# Nanobody mutations against a lipocalin-like protein

The nanobody covered a patch made mostly of β-strands on its target, a lipocalin-like domain-containing protein from Methylocystaceae. This surface combined exposed aromatic rings with threonines, serines and several glutamates. All structures were computed, and each outcome reflects how a structure prediction model rated the interface, with nothing measured experimentally.

Target sequence: MFASHRACVSEIERQYADDQRRIAEKTVEADGSSRETSLETSGIERTGTNDVRYQATIWYHHGRVRTDLGKIETSHSFETRLQECKGAMLHMSGETGYTLSTFEPWKKSAP

Starting nanobody: DVQLQASGGGSVQAGGSLRLSCVASQNISRFTPVGWYRQVPGSQRERVALIGLKRAIYAGSVEGRFTISRDNAKNSIYLQMNNLKPEDSAVYYCRAKGSEEYWGQGTQVTVSS

In silico complex, binder last:
């Protein structure tokens, strides 16, 4: 529904830049809680003369201190993004999901 | 169109190991995330392990025992399953999603006590 193939690709470029701005390195709070957002993608790819594709997964990590258990409770969620320009037509799809909470394993340096 | 062929299931005693393989008919590095799911009769298919380009996540019931990996040269995804328990018995399916969703045909894992 764009005026041109170039206009469609510009929208994909805008979305890619927005997704890159979501990246947040892992931070750990004083209480041990944590948060991270990462982006996994091969970037914007030309798949034909008037065909462009952007496929990505955005990972969200949340660590919560469980003082009642002496553990870090970890959850992961994700959002997938697929955008394709076929000529001036933008096709979009995506999925969100999560894993059930896990407890972060006790890790010590091996001798 | 992508075809996924799952293999490596079988019967094993509790505490044993199995390695599942999923071979794709074309390069699956462009699908993210990819992973393994499992299902017992009468239950919903549950997510076991996912891997993106480099990050992997696991269901809590398998973390520390299972390892997902990929081998780009063989166009394959693997699930190494160690310290197997009877509750791990299920049909295991690999999945890849791009513009469409692709599933392997499943491979049966049976763990006896």
């Amino acid at each position: 529904m764009f005026a041109s193939h170039r206009a469609c690709v510009s929208e994909i470029e805008r979305q890619y830049a927005d997704d890159q701005r979501r990246i947040a390195e892992k931070t750990v709070e004083a209480d041990g809680s944590s948060r991270e957002t990462s982006l996994e993608t091969s970037g914007i790819e030309r798949t034909g003369t008037n065909d462009v594709r952007y496929q990505a997964t955005i990972w969200y990590h949340h660590g919560r201190v469980r003082t009642d258990l002496g553990k870090i409770e970890t959850s992961h969620s994700f959002e997938t993004r697929l955008q394709e320009c076929k000529g001036a037509m933008l096709h979009m799809s995506g999925e969100t999901g999560y894993t059930l909470s896990t407890f972060e394993p006790w890790k010590k340096s091996a001798p | 169109d992508v075809q996924l062929q799952a293999s490596g299931g079988g019967s094993v005693q509790a505490g044993g190991s199995l390695r599942l393989s999923c071979v794709a008919s074309q390069n699956i590095s462009r699908f993210t995330p990819v992973g393994w799911y499992r299902q017992v009769p009468g239950s919903q298919r549950e997510r076991v392990a996912l891997i993106g380009l480099k990050r992997a996540i696991y269901a809590g019931s398998v973390e520390g025992r299972f390892t997902i990996s990929r081998d780009n040269a063989k166009n394959s995804i693997y699930l190494q399953m160690n310290n197997l328990k009877p509750e791990d018995s299920a049909v295991y399916y690999c999945r890849a999603k791009g513009s469409e969703e692709y599933w392997g045909q499943g491979t049966q894992v049976t763990v006896s006590s």

Numbering is sequential along each chain and follows no antibody scheme. In the starting model, binder P33 in CDR1 lay against target W59 and F78. Binder residues 53 to 55 in CDR2 made backbone hydrogen bonds to target E40, and binder R95 in CDR3 formed a salt bridge with target E95.

## P33->L and Y58->L

The variant combining P33->L in CDR1 with Y58->L in CDR2 came out ahead of the starting design in the prediction. Binder L33 kept proline's contacts with target W59 and F78 and also reached T80. Binder position 58 stayed peripheral, grazing target T102 before and both L100 and T102 afterwards. Binder T32 switched its hydrogen bond from target T57 to Q55.

Leucine may have covered the aromatic patch more fully, but neither mutation was tested alone. Both were carried forward.

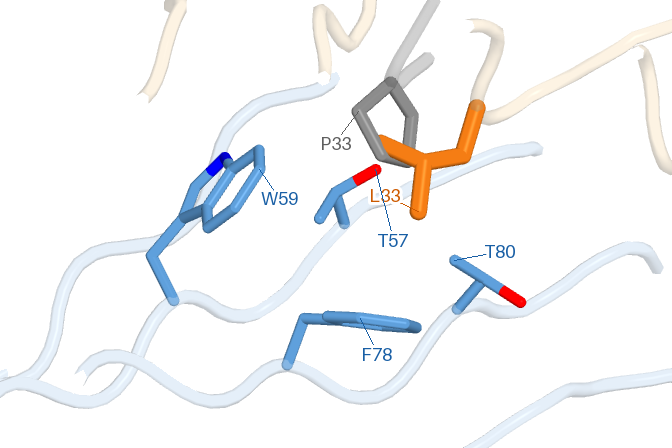
P33->L beside target T57, W59, F78 and T80, with the old side chain gray, the new one orange and target residues blue. These views use one predicted model apiece and draw its polar contacts as dashes; the text counts only contacts that most of the models share.

## L53->F

Predicted binding was weaker with L53->F in CDR2 than for the best design so far. Phenylalanine preserved leucine's backbone hydrogen bond and packing with target E40 but lost T41. Binder R55 also lost its contacts with target H61, and binder K97 its packing against target E95. The rigid ring perhaps fitted this site less well, and leucine stayed.

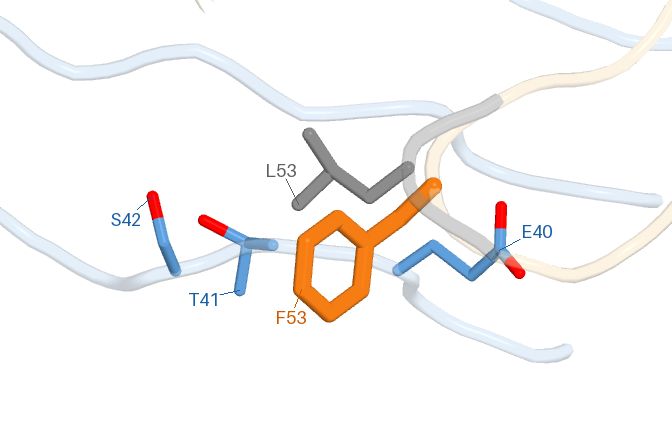
L53->F with target E40, T41 and S42.

## S29->K and A59->P

Together, S29->K in CDR1 and A59->P in CDR2 left predicted binding about the same. Binder residue 29 still bonded to target Q55 through the backbone, an interaction that needs no particular side chain. Binder P59 brushed target L100, as alanine had, and also T102. In CDR3, G98 gained a backbone hydrogen bond to target S93, while binder K97 came away from target E95. Neither mutation was kept.

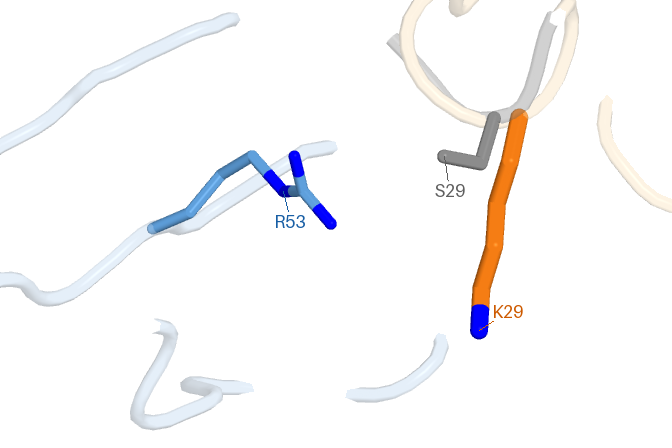
S29->K near target R53.

## R55->K

R55->K in CDR2 strengthened predicted binding. Lysine retained the backbone hydrogen bond to target E40, the packing against W59 and the hydrogen bond to H61. It gave up arginine's salt bridge with target E36, hydrogen bond to S38 and packing against H61. These losses did not explain the gain, although the slimmer side chain may have been easier to accommodate. This variant became the best design so far.

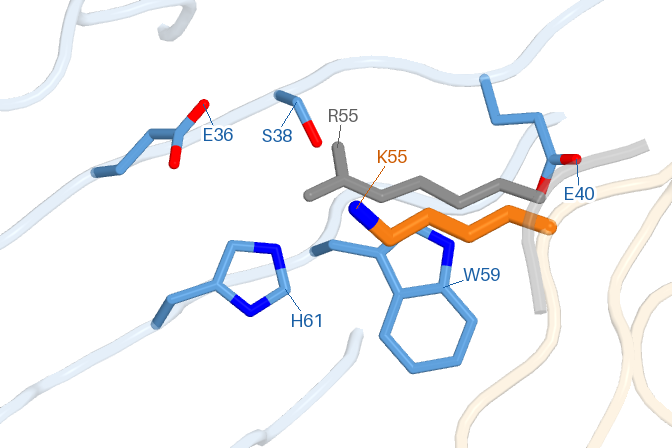
R55->K among target E36, S38, E40, W59 and H61.

## L50->I

The CDR2 mutation L50->I finished about level with the best design so far in the prediction. Isoleucine kept leucine's contact with target T99 and added W59, while binder T32 lost its packing against target A56. The two equally sized hydrophobic side chains seemed interchangeable here, and L50 was retained.

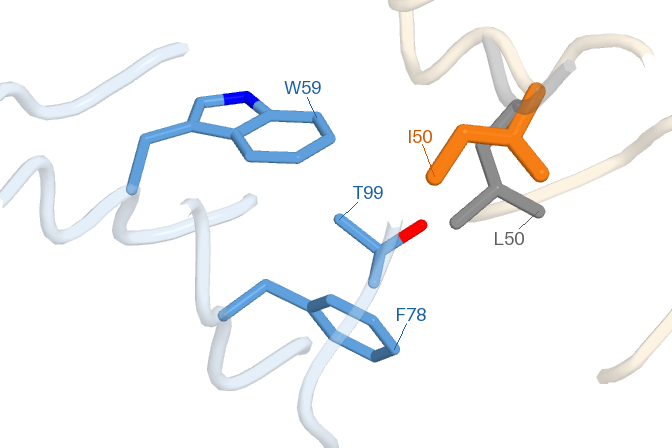
L50->I with target W59, F78 and T99.

## K97->H

With K97->H in CDR3, the variant came out behind in the prediction. Histidine rested against target E95, as lysine had, and even added a hydrogen bond to it. Histidine is mostly uncharged at neutral pH, however, so losing a positive charge beside the glutamate may have outweighed that bond. Lysine stayed.

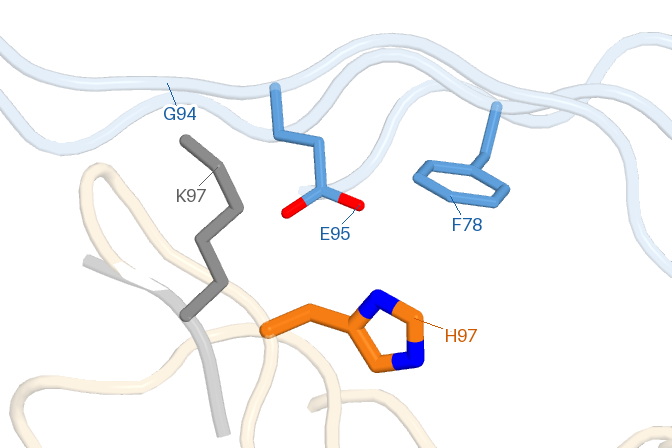
K97->H near target F78, G94 and E95.

## L50->Y and G52->S

Pairing L50->Y with G52->S in CDR2 made predicted binding far weaker. Binder L50 had lain against target T99, and binder G52 had just reached target E40, T57 and W59. The variant could not be placed reliably, so its contacts were unknown. Added bulk at either position might have crowded the interface, and both mutations were dropped.

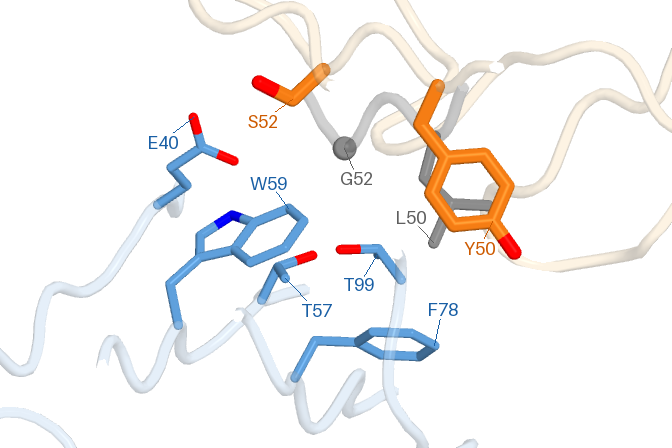
L50->Y and G52->S with target E40, T57, W59, F78 and T99.

## L33->V

L33->V in CDR1 fell behind the best design so far in the prediction. Valine still touched target F78 and T80 but no longer reached W59, suggesting it was too short to span the patch. Binder T32 lost contact with target A56, and framework R47 lost its hydrogen bond to the backbone of target Y98. Binder S29 gained a backbone hydrogen bond to target R53. Leucine was kept.

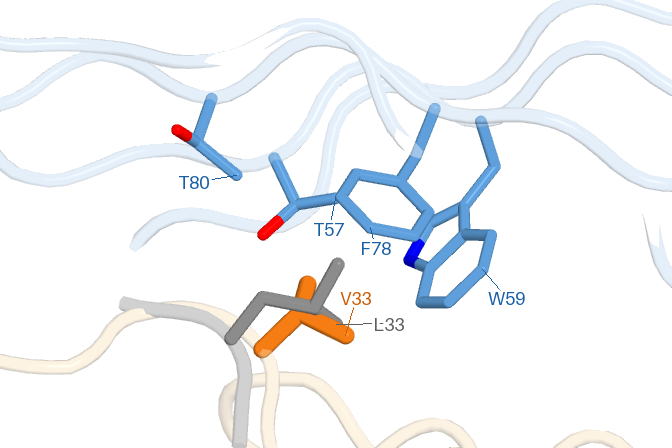
L33->V beside target T57, W59, F78 and T80.

## L50->F and L53->F

The double CDR2 variant L50->F and L53->F came out far behind in the prediction. Both rings kept the leucines' contacts and added more: binder F50 reached target W59 and F78, and binder F53 reached target S42 and Q55. Meanwhile, binder T32 stopped packing against target Q55 and A56.

The rings may have made their contacts at the expense of CDR1's fit. L53->F had already been unfavorable in an earlier design, but each mutation's share here was unresolved. Neither was kept.

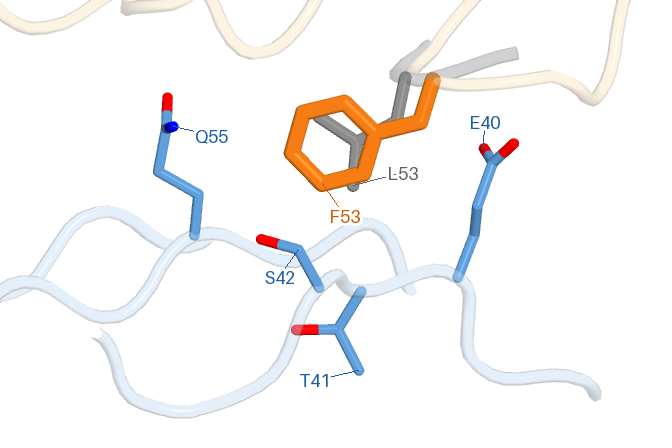
L53->F with target E40, T41, S42 and Q55.

## L53->E

Predicted binding weakened with L53->E in CDR2. Glutamate held on to target E40 but lost T41, and the nanobody shifted. Binder K55 gained a salt bridge with target E36, and binder I57 met target F78 and T99, but CDR1 lost hydrogen bonds to target Q55 and packing against T80. Repulsion from target E40 may have contributed. The mutation was discarded.

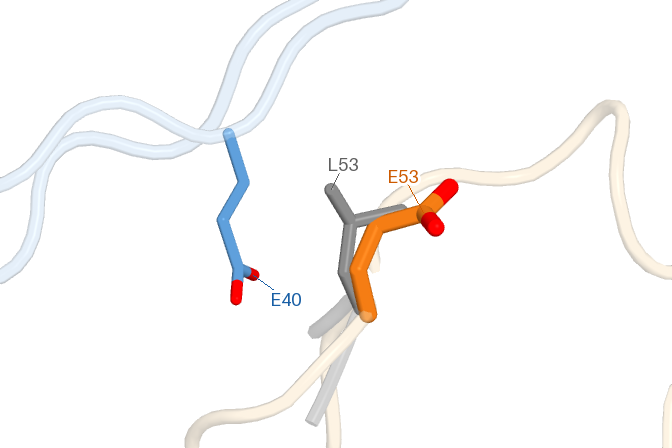
L53->E near target E40, with the old binder laid onto the new pose.

## L53->N

At the same position, L53->N gave far weaker predicted binding and was also discarded. Asparagine likewise kept the contacts with target E40 and lost T41. Binder I57 traded target L100 for T99, and binder T32 lost target A56. Leucine's size and nonpolar shape apparently suited this site better than the aromatic, acidic or amide replacements, though the contacts did not explain why asparagine cost so much.

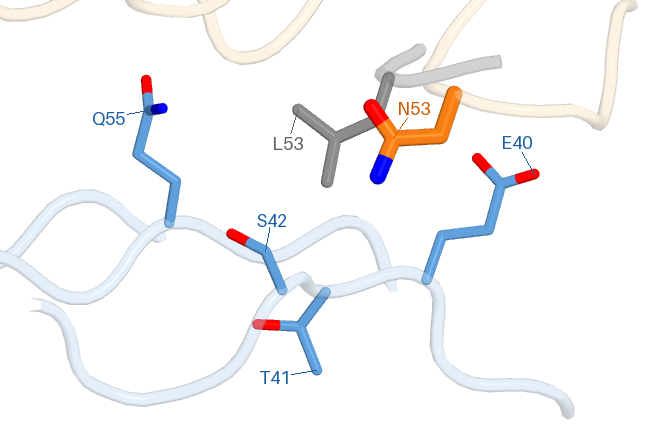
L53->N with target E40, T41, S42 and Q55.

## G98->L

G98->L in CDR3 came out ahead in the prediction. Glycine had only skimmed target S93, and leucine lightly touched both L82 and S93. Binder R30 gained packing against target L82, although it also approached the similarly charged target R53. The benefit may have been partly indirect, through better coverage of the nonpolar target L82. The mutation joined the best design so far.

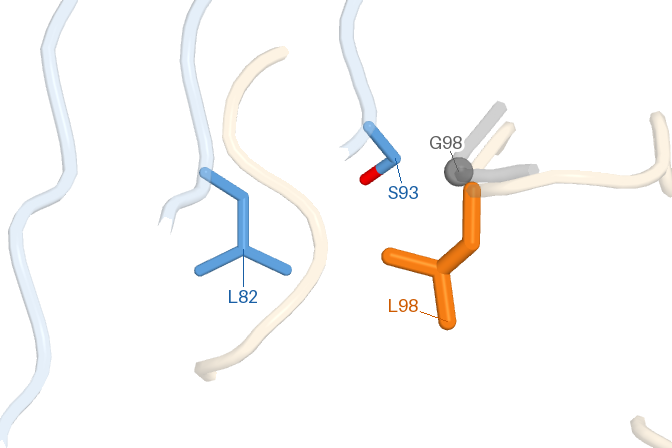
G98->L beside target L82 and S93.

## K55->P

Predicted binding was far weaker after K55->P in CDR2. Lysine had provided a backbone hydrogen bond to target E40 and contacts with W59 and H61, whereas the proline variant had no dependable placement. Proline lacks a backbone NH and restricts loop shape, so it plausibly disrupted the bonding to target E40. K55 remained.

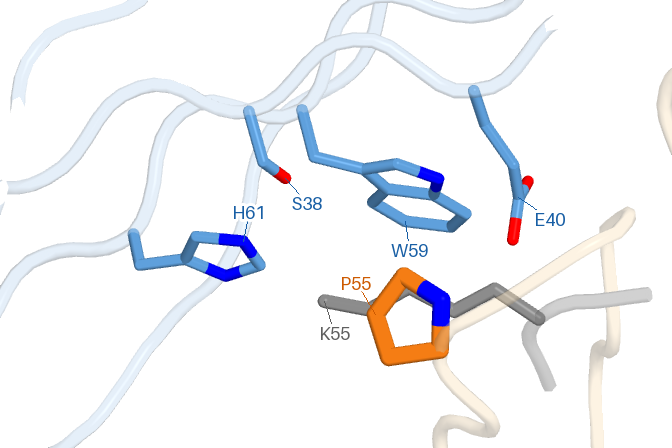
K55->P with target S38, E40, W59 and H61.

## L33->F

L33->F in CDR1 put the variant far behind in the prediction. Like leucine, phenylalanine touched target W59, F78 and T80, but binder T32 lost target A56 and binder L50 lost target F78. The larger ring may have held its neighbors off the surface. Taken with the valine result, this suggested a narrow size preference, and leucine stayed.

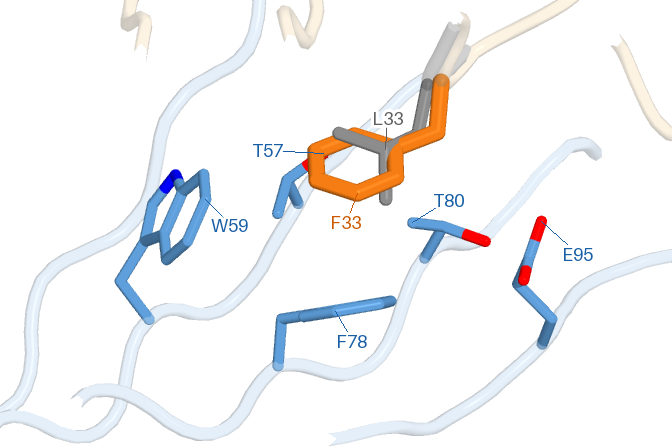
L33->F among target T57, W59, F78, T80 and E95.

## L98->P

The CDR3 mutation L98->P weakened predicted binding. Proline exchanged the light contacts with target L82 and S93 for a marginal one with target E95. Binder R95 lost its salt bridge to that glutamate, binder R30 its backbone hydrogen bond to target Q55, and binder L50 its packing against target F78. Proline may have reshaped the loop, and it was not kept.

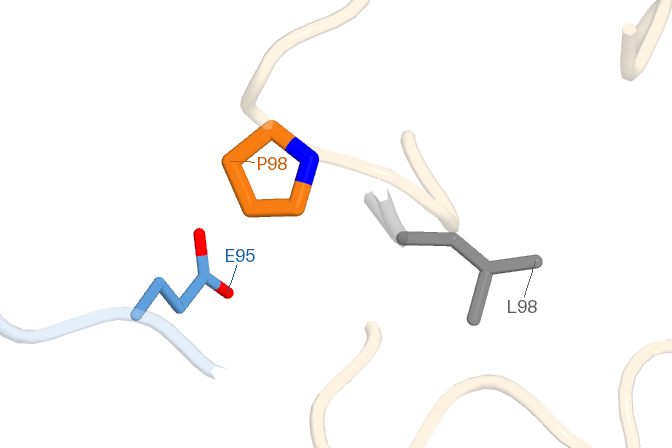
L98->P near target E95, with the old binder laid onto the new pose.

## R95->Y

With R95->Y in CDR3, predicted binding was far weaker than for the best design so far. The salt bridge to target E95 disappeared, and tyrosine found no consistent partner on the target. Binder L98 settled more firmly against target L82, but this apparently could not replace the charge pair. Arginine was retained.

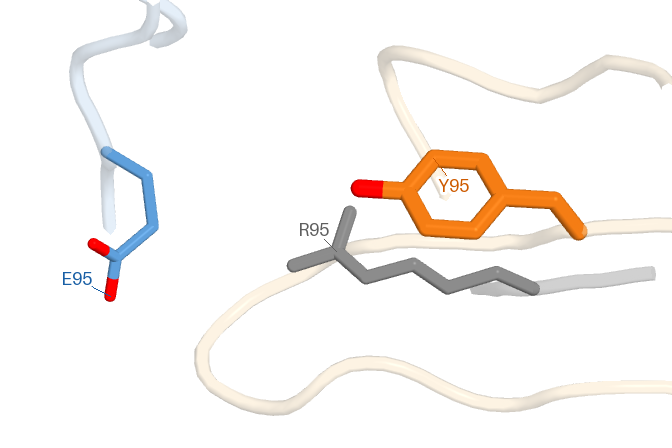
R95->Y beside target E95.

## The final design: P33->L, R55->K, Y58->L and G98->L

The best design overall carried these four mutations and came out far ahead of the starting nanobody in the prediction. Confidence in its modelled interface was moderate.

Final sequence: DVQLQASGGGSVQAGGSLRLSCVASQNISRFTLVGWYRQVPGSQRERVALIGLKKAILAGSVEGRFTISRDNAKNSIYLQMNNLKPEDSAVYYCRAKLSEEYWGQGTQVTVSS

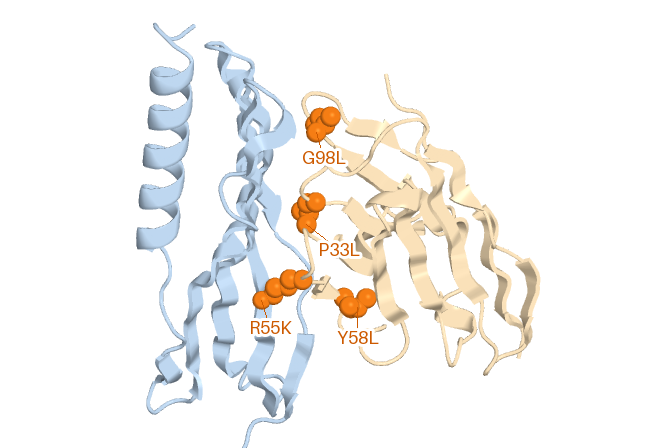
The whole final complex, with the target pale blue, the binder pale orange and the side chains that differ from the start as orange spheres.

## What this target wants from a binder

The predictions favored medium-sized aliphatic side chains at three binder positions. Leucine at 33 spanned target W59, F78 and T80, leucine or isoleucine at 50 met target T99, and leucine at 53 lay against target E40 and T41. Leucine was also preferred to glycine or proline at binder 98, near target L82.

They also favored positive charge facing target E95, supplied by binder R95 and K97, and lysine over arginine at binder 55. The CDR2 backbone hydrogen bonds to target E40 appeared worth preserving, as did the fit of binder T32 against target Q55, A56 and T80.

The changes to avoid, by these predictions, were aromatic rings at binder 33, 53 and 95, valine at 33, polar residues at 53, histidine at 97, and proline at 55 or 98. Rings at binder 50 were suspect too, though tested only alongside other mutations. Extra contacts did not reliably mean stronger predicted binding, especially when neighboring residues lost theirs.